An isoleucine on a helix of the target, a CHY-type domain-containing protein, lies at the heart of this binding site, with two glutamates just after it in the sequence and a strand beyond them. The binder is an antibody Fv, numbered sequentially along each chain rather than by an antibody scheme. All the structures are generated by computer, and every effect on binding is predicted from them, not measured.

Target sequence: MGWSNCGEDSAGRPIGYAFEATCDHQGCNSKINRGLSYACGDMHGETELGCERYFCEEHRHIAVEDGDRCISVCNGCAKELIESEEWLGCSEDCVLKRINDI

Starting design: VH: QVQLVQSGAEVKKPGASVKVSCKAFGYNITQFLLHWVRQAPGQGLEWVGWIFAGLDMTNYAQKFQGRVTMTRDTSISTAYMELSRLRSDDTAVYYCARVGDTEIGLGIWGQGTMVTVSS VL: DIQMTQSPSSVSASVGDRVTIACRASESISSRLNWYQQRPGKAPQLLIYAASNLRSGVPSRFSGSGSGTDFTLTINSLQPEDFATYYCQQEYKWPRTFGGGTKLEIK

The predicted pose of the binder on its target:
């Protein structure tokens, strides 16, 4: 799977750091853009760990382990991971880490 | 070994509040959901809610919304459940519980705290 | 909320008997069904998770089966320590819900 900083999301909104936007958290008025620095799941390869929305730092600071790195997800996506009980809280590098099933 | 140890039995009057503690041993409480489940005398099990101490997030069963508050103090590895505006039908044993290390079910339980609400 | 219905509510059996306990969910829960054993005055103990997986340390005389809405717990060759109350529990949706329990008594 892939994604593009110059395309559109599934709601028809443009993607890329040149496009001004408001944080997608309900009730938040923070000004952002549609670049990777604001993307839930960092947009790299459209991971299953994030959504297609953009958030200010306050609403996208939860770090999730994805392979050998951490990606930032919004509060909503983090809540879903926590509720699954397949993710541990708090690691040295990431806030959430997947629990291996046996 | 992983263990959950709860505070002692409580007797309360209707309208009061109760705060039950659950101290964790052998693991970091910030890494797992901690569930609260209650059981009225002679009755079955009822899920109350959970707290995720790592992010101070909670989820309560609708029945308890507005009356239950779950908190934690990670410096002493302890979670709390507070139930307010107590009624006689809140009389129950209250358990804290966690998933086991290798399975999705609730494999680790506290010993239970009896809360009796009576005039 | 997903309703969990257990049957029978109680059963009387002898050491060595085979017992089957049923659990029905009000909607499909896939295989997200757990079984617990509770002895009088004690906390519940997990026996089986995800419908059919035996928790480590649980005797092989216990088994679980089913998916969707209909599940069973089977105890082959009852032992004295198996006389307890058994609960099913779904882990498919919030809130988690339990069956009403099945009390297994010595005949």
């Amino acid at each position: 799977m892939g994604w593009s900083n110059c395309g559109e999301d599934s709601a028809g909104r443009p993607i890329g750091y040149a496009f001004e936007a408001t944080c997608d958290h309900q009730g938040c008025n923070s000004k952002i853009n549609r670049g990777l620095s604001y993307a839930c799941g960092d947009m790299h390869g459209e991971t299953e760990l994030g959504c297609e929305r953009y958030f200010c730092e306050e609403h996208r600071h939860i770090a999730v382990e994805d392979g050998d790195r951490c990606i930032s997800v919004c509060n909503g996506c983090a809540k879903e991971l926590i509720e699954s009980e397949e993710w541990l809280g708090c690691s040295e590098d990431c806030v959430l880490k997947r629990i291996n099933d046996i | 070994q992983v263990q959950l140890v709860q505070s002692g039995a409580e007797v309360k009057k209707p309208g009061a509040s109760v705060k039950v503690s659950c101290k964790a041993f052998g693991y970091n409480i910030t890494q797992f959901l901690l569930h609260w489940v209650r059981q009225a005398p002679g009755q079955g099990l009822e899920w109350v809610g959970w707290i995720f101490a790592g992010l101070d997030m909670t989820n309560y069963a609708q029945k308890f919304q507005g009356r239950v508050t779950m908190t934690r103090d990670t410096s002493i590895s302890t979670a709390y459940m507070e139930l307010s505006r107590l009624r006689s039908d809140d009389t129950a044993v209250y358990y804290c519980a966690r998933v086991g290390d290798t399975e999705i079910g609730l494999g680790i339980w506290g010993q239970g705290t009896m809360v009796t609400v009576s005039s | 909320d997903i309703q969990m219905t257990q049957s029978p509510s109680s059963v009387s059996a002898s050491v060595g008997d085979r017992v089957t306990i049923a659990c029905r969910a009000s909607e499909s829960i896939s295989s997200r069904l757990n079984w617990y054993q509770q002895r009088p005055g004690k906390a519940p103990q997990l026996l089986i998770y995800a419908a059919s997986n035996l928790r480590s340390g649980v005797p092989s005389r216990f088994s679980g089966s089913g998916s969707g809405t209909d599940f069973t717990l089977t105890i082959n060759s009852l032992q004295p320590e198996d006389f307890a109350t058994y609960y099913c529990q779904q882990e498919y949706k919030w809130p988690r819900t339990f069956g009403g329990g099945t009390k297994l008594e010595i005949k």

That isoleucine is target Ile82, covered at the start by heavy-chain Leu33, Phe52 and Met57. Target Glu83 lies against heavy-chain Trp50 and light-chain Trp94, while target Glu85 forms a hydrogen bond with heavy-chain His35. Along the strand, heavy-chain Gln31 and Phe32 meet target Gly89 and Leu88.

The first step is heavy-chain Met57Trp, in CDR-H2, and it ranks far better than the start. Methionine touches target Lys79 and Ile82; tryptophan keeps both and also reaches Ile62, Asn75 and Ala78. Its broad ring probably covers the helix and neighbouring strand more fully than a thin, flexible chain can. Heavy-chain Trp50 also gains a hydrogen bond to target Glu83. This variant becomes the best design so far.

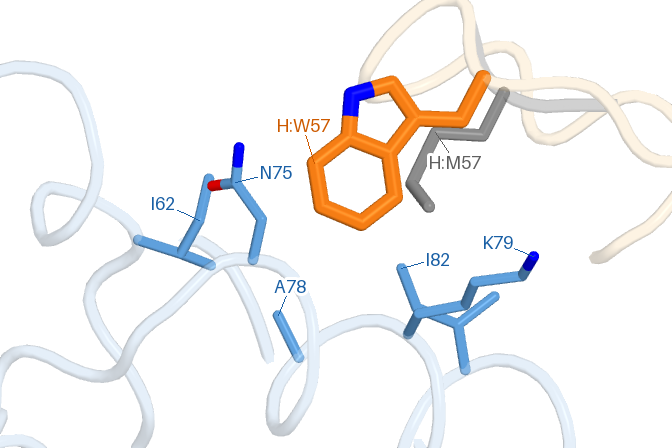
Heavy-chain Met57Trp beside target Ile62, Asn75, Ala78, Lys79 and Ile82, with the old side chain gray, the new one orange and the target's residues blue. Dashes in these pictures mark polar contacts in a single prediction; the text follows the consensus of the predictions, so the two can differ.

Heavy-chain Leu33His, in CDR-H1, brings a large predicted loss. Leucine rests against target Ile82 and Glu85, whereas the histidine variant cannot be placed reliably. A polar ring may be a poor substitute for an aliphatic group beside the isoleucine. Leucine stays.

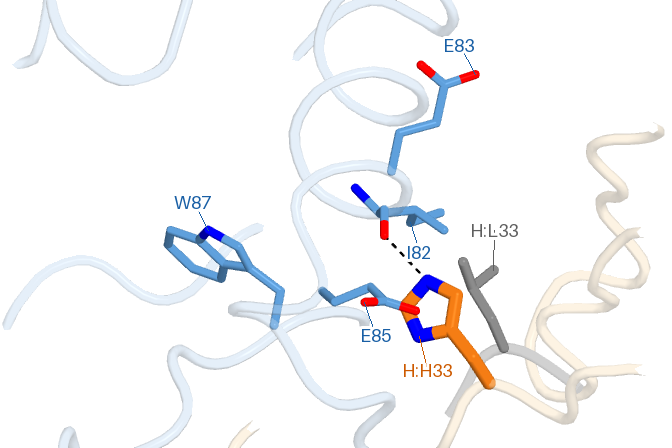
Heavy-chain Leu33His with target Ile82, Glu83, Glu85 and Trp87.

Pairing heavy-chain Phe52Arg with Trp57Ser ranks far worse. Phenylalanine ordinarily contacts target Ile82, Gly89 and Leu96, so this step strips CDR-H2 of two rings that cover largely nonpolar surface. Lost packing is a likely cause, but the new geometry is uncertain and the replacements cannot be judged separately here. Neither is kept.

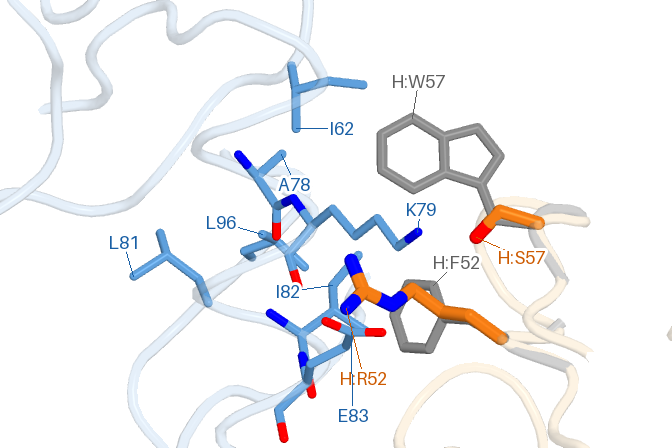
Heavy-chain Phe52Arg and Trp57Ser, laid onto the earlier design's pose, near target Ile62, Lys79, Ile82 and Leu96.

With heavy-chain Gln31Tyr and Phe32Tyr, both in CDR-H1, predicted binding is reduced. The tyrosine at 31 preserves the backbone hydrogen bond to target Gly89 and adds packing from Leu88 to Cys90, while the one at 32 still meets Leu88. However, heavy-chain Trp50 loses its hydrogen bond to target Glu83, which may outweigh the added contact. The pair is dropped.

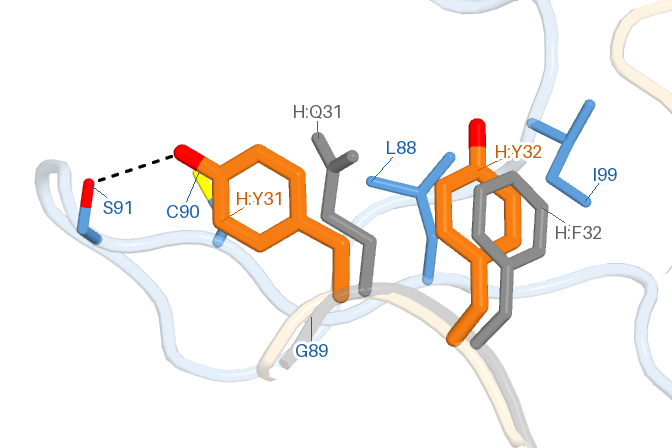
Heavy-chain Gln31Tyr and Phe32Tyr alongside target Leu88, Gly89 and Cys90.

Heavy-chain Thr30Lys with Asn59Tyr is strongly disfavored by the calculation. Position 30 only grazes target Gly89 with either side chain. At 59, asparagine's hydrogen bond to target Glu83 gives way to a glancing contact between tyrosine and target Lys79, and the bond from heavy-chain Trp50 to the same glutamate disappears too. Depriving that residue of polar partners plausibly explains the loss, and both replacements are discarded.

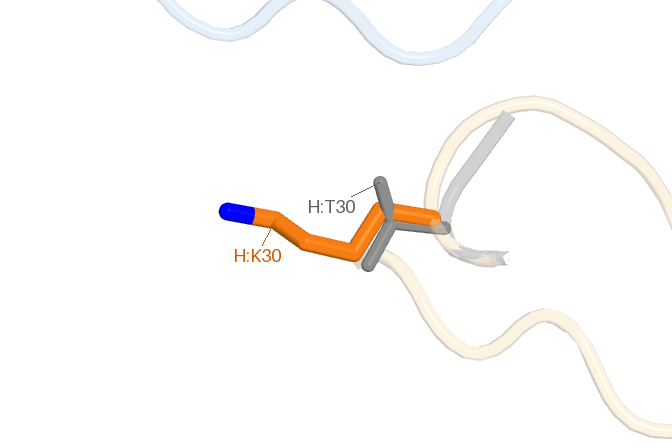
Heavy-chain Thr30Lys, with no target residue near enough to be drawn.

Next come heavy-chain Leu33Trp and Asn59Lys, which rank far worse than the best design so far. The original residues supply packing on target Ile82 and Glu85 and a hydrogen bond to Glu83, respectively; what replaces these is unclear, since no dependable arrangement emerges. Tryptophan may be too bulky for leucine's place, though lysine could also contribute. The design remains as it was.

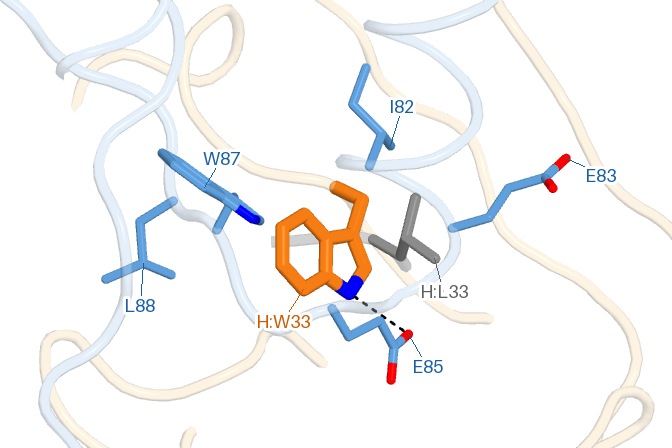
Heavy-chain Leu33Trp among target Ile82, Glu85, Trp87 and Leu88.

Heavy-chain Gln31Glu plus Leu33Phe sharply reduces predicted binding. The modelling leaves it uncertain whether the backbone bond to target Gly89 or the packing on Ile82 and Glu85 survives. An extra negative charge near an acidic target could hurt, as could a rigid ring in place of leucine. Neither goes forward.

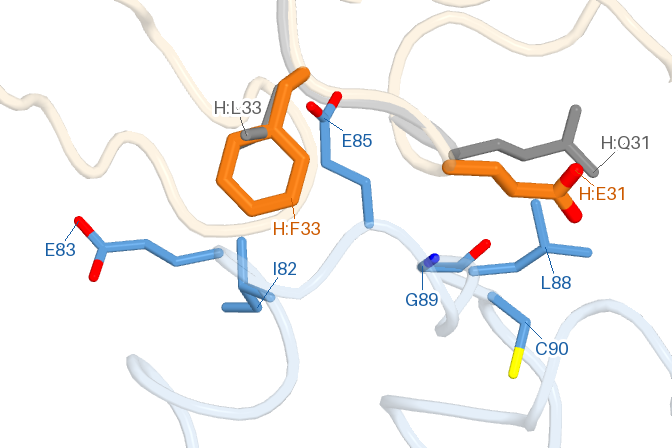
Heavy-chain Gln31Glu and Leu33Phe, superimposed on the earlier design's pose, with target Ile82, Glu85 and Gly89.

Heavy-chain Phe52Arg, now alone, ranks far worse and is set aside. This replacement is therefore enough for a large predicted loss even with heavy-chain Trp57 present. The variant has no trustworthy placement, but the patch formed by target Ile82, Gly89 and Leu96 presumably offers little compensation for taking a charged group out of water.

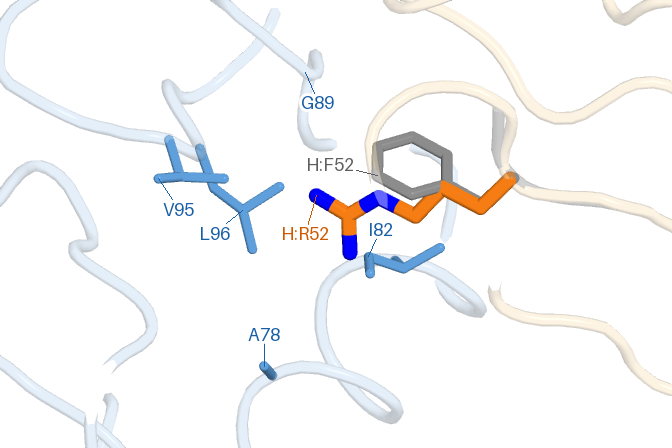
Heavy-chain Phe52Arg, overlaid on the earlier design's pose, facing target Ile82, Gly89 and Leu96.

Heavy-chain Trp50Tyr and Phe52Trp together leave predicted binding essentially unchanged. Tyrosine reproduces both the packing and the hydrogen bond at target Glu83, and the new tryptophan still covers target Ile82 and Leu96. Some packing on target Leu88, Gly89 and Val95 is lost, while light-chain Arg32 gains a salt bridge to target Glu86. These shifts seem to balance, and the best design so far is retained.

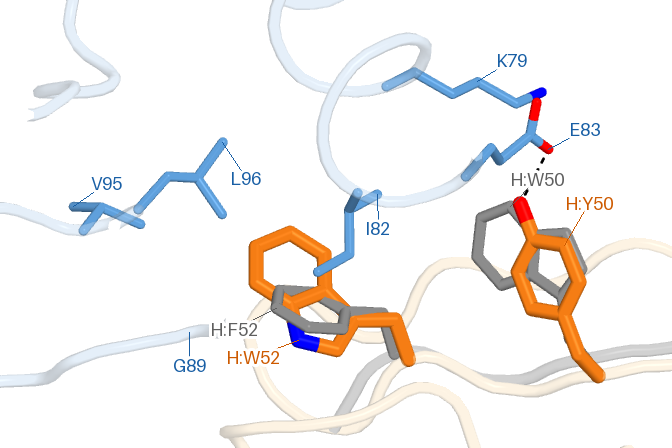
Heavy-chain Trp50Tyr and Phe52Trp with target Ile82, Glu83, Gly89 and Leu96.

When heavy-chain Phe52Trp is combined with Leu33Val instead, the result is a large predicted loss. Both original residues touch target Ile82, and their successors cannot be positioned with confidence. Because tryptophan is tolerated in the previous pairing, suspicion falls on valine, which may be too short, although it is not tested alone. The pair is rejected.

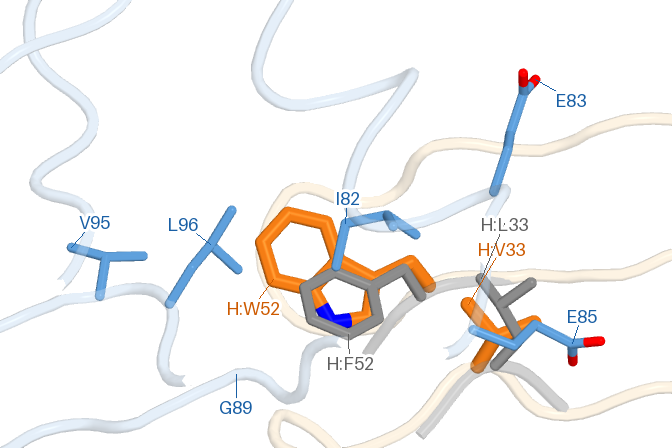
Heavy-chain Leu33Val and Phe52Trp near target Ile82, Glu85 and Leu96.

Heavy-chain Ile104Arg, in CDR-H3, with light-chain Arg32Leu, in CDR-L1, improves predicted binding. Neither original residue touches the target consistently, nor does the new leucine. The new arginine, however, forms a hydrogen bond to the backbone of target Ser84, and its charge may suit the surrounding glutamates. That is a plausible source of the gain, but the light-chain replacement may share in it. Both enter the best design so far.

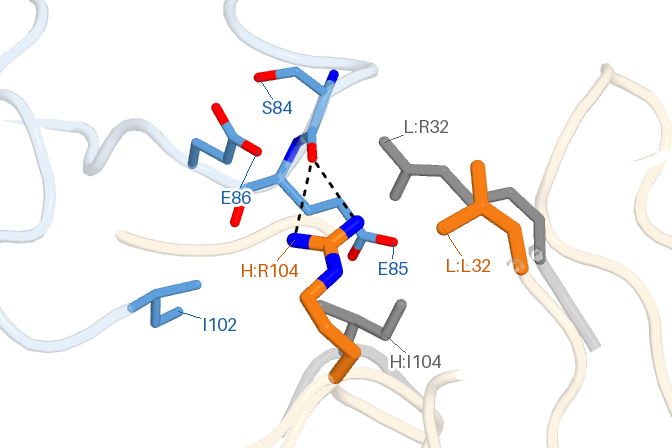
Heavy-chain Ile104Arg and light-chain Arg32Leu with target Ser84, Glu85 and Glu86.

Light-chain Trp94Lys, in CDR-L3, ranks far worse than this updated design. Like tryptophan, lysine lies against target Glu83, and it adds a salt bridge there. It also approaches the positive charge of target Lys79, and heavy-chain Arg104 loses its bond to target Ser84. These costs, with the removal of a broad ring, apparently exceed the value of the ion pair. Tryptophan remains.

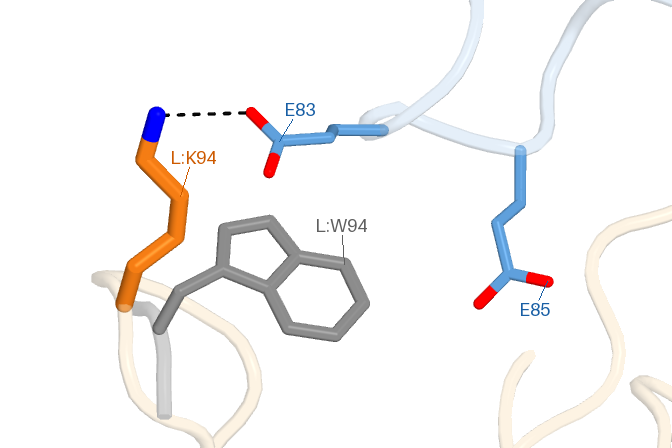
Light-chain Trp94Lys beside target Glu83 and Glu85.

Heavy-chain Asp101Met with light-chain Trp94Arg is disfavored by the calculation. Methionine just brushes target Ile99, where aspartate has no lasting contact. Arginine, much like lysine, keeps the packing on target Glu83 and adds a salt bridge, but sits near target Lys79. The bond to target Ser84 survives this time, perhaps helping to make the loss smaller. Neither replacement is adopted.

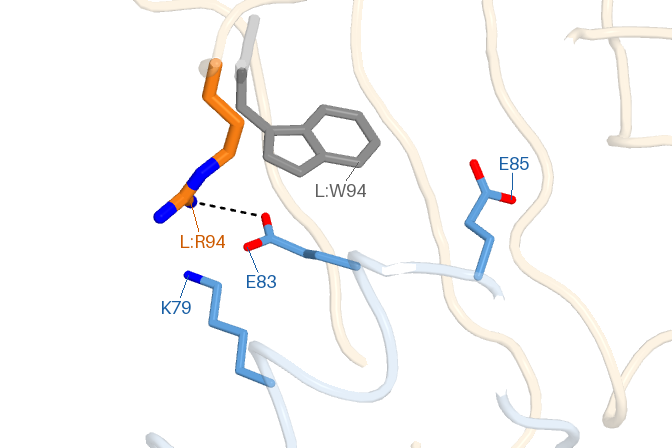
Light-chain Trp94Arg with target Lys79, Glu83 and Glu85.

For heavy-chain Trp57Gln and Arg104Gln, predicted binding is greatly reduced. The step removes both the ring that spans target Ile62 and the helix, and the arginine that reaches target Ser84. Glutamine probably cannot fill these roles, though the structure is too uncertain to show what it does. The earlier residues are kept.

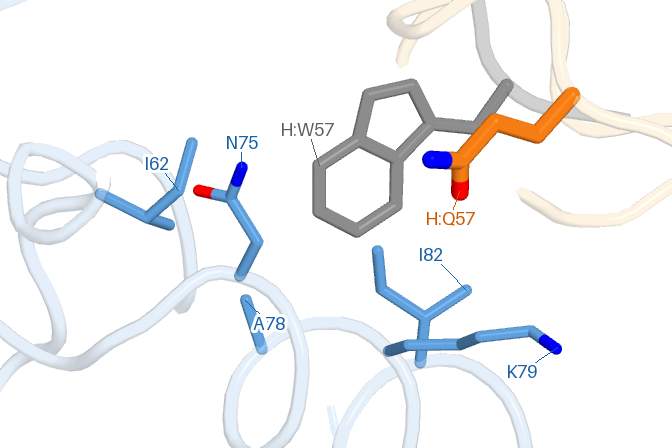
Heavy-chain Trp57Gln facing target Ile62, Asn75, Ala78, Lys79 and Ile82.

Heavy-chain Gln31Tyr by itself gives a large predicted loss. Tyrosine retains the backbone bond to target Gly89 and packs against Gly89 and Cys90, yet the hydrogen bond between heavy-chain Trp50 and target Glu83 again disappears. Its loss in both variants with this tyrosine suggests that the ring disturbs the fit elsewhere. Glutamine stays.

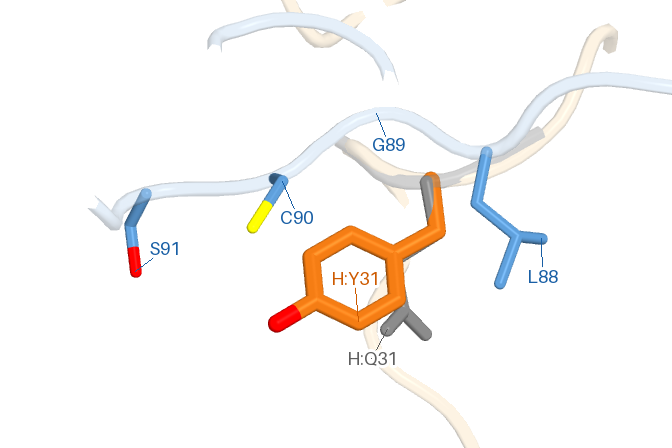
Heavy-chain Gln31Tyr next to target Leu88, Gly89, Cys90 and Ser91.

Heavy-chain Gln31Phe together with Leu33Arg ranks far worse and is not carried forward. No reliable structure shows what becomes of the bond to target Gly89 or the packing on Ile82 and Glu85. Arginine could in principle pair with the glutamate, but burying it beside the isoleucine may be costly, and the ring at 31 may add its own penalty.

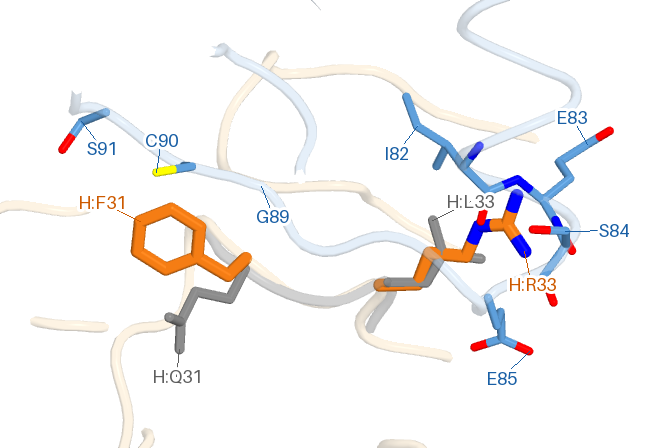
Heavy-chain Gln31Phe and Leu33Arg, placed on the earlier design's pose, with target Ile82, Glu85, Gly89 and Cys90.

Heavy-chain Asp101Phe ranks about the same as the best design so far. Aspartate has no steady partner, whereas phenylalanine reaches target loop residues Ile99 and Ile102. The contacts do not explain why this extra packing brings no predicted gain, and aspartate is retained.

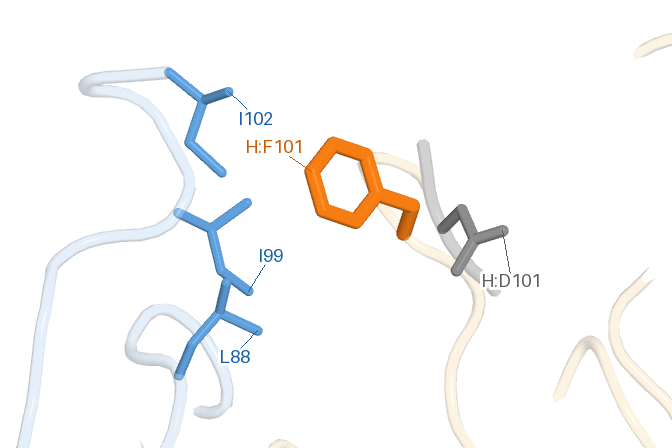
Heavy-chain Asp101Phe with target Leu88, Ile99 and Ile102.

The best design overall carries heavy-chain Met57Trp and Ile104Arg with light-chain Arg32Leu. It ranks far better than the start, and its interface is predicted with moderate confidence.

Final design: VH: QVQLVQSGAEVKKPGASVKVSCKAFGYNITQFLLHWVRQAPGQGLEWVGWIFAGLDWTNYAQKFQGRVTMTRDTSISTAYMELSRLRSDDTAVYYCARVGDTERGLGIWGQGTMVTVSS VL: DIQMTQSPSSVSASVGDRVTIACRASESISSLLNWYQQRPGKAPQLLIYAASNLRSGVPSRFSGSGSGTDFTLTINSLQPEDFATYYCQQEYKWPRTFGGGTKLEIK

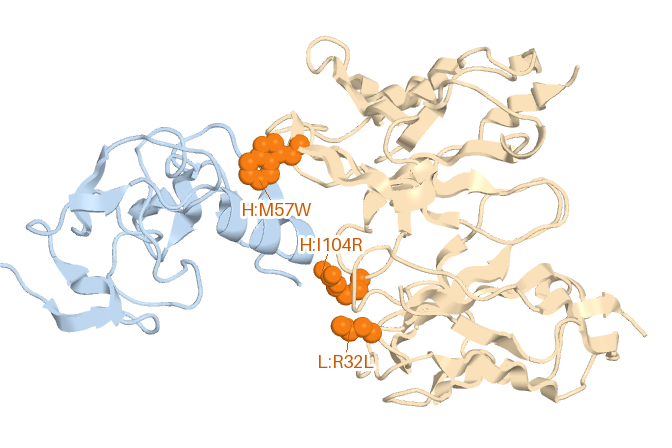
The whole final complex, with the target pale blue, the binder pale orange and the side chains that differ from the start as orange spheres.

Against this target, the predictions favor well-fitted nonpolar cover around Ile82: tryptophan at heavy-chain 57, an aromatic ring at heavy-chain 52 and leucine at heavy-chain 33. They also favor keeping the glutamates partnered. Target Glu83 takes hydrogen bonds from heavy-chain Asn59 and an aromatic donor at heavy-chain 50, with light-chain Trp94 alongside, while target Glu85 pairs with heavy-chain His35 and light-chain Arg96. Glutamine suits heavy-chain 31, whose backbone meets the target strand, and arginine at heavy-chain 104 is favored in company with light-chain Leu32.

The calculations argue against arginine at heavy-chain 52, tyrosine at heavy-chain 31 and a positive charge at light-chain 94, and every variant that replaces heavy-chain Leu33 ranks far worse. They favor preserving the packing around target Ile82 and the hydrogen bonds to target Glu83 over adding contacts elsewhere.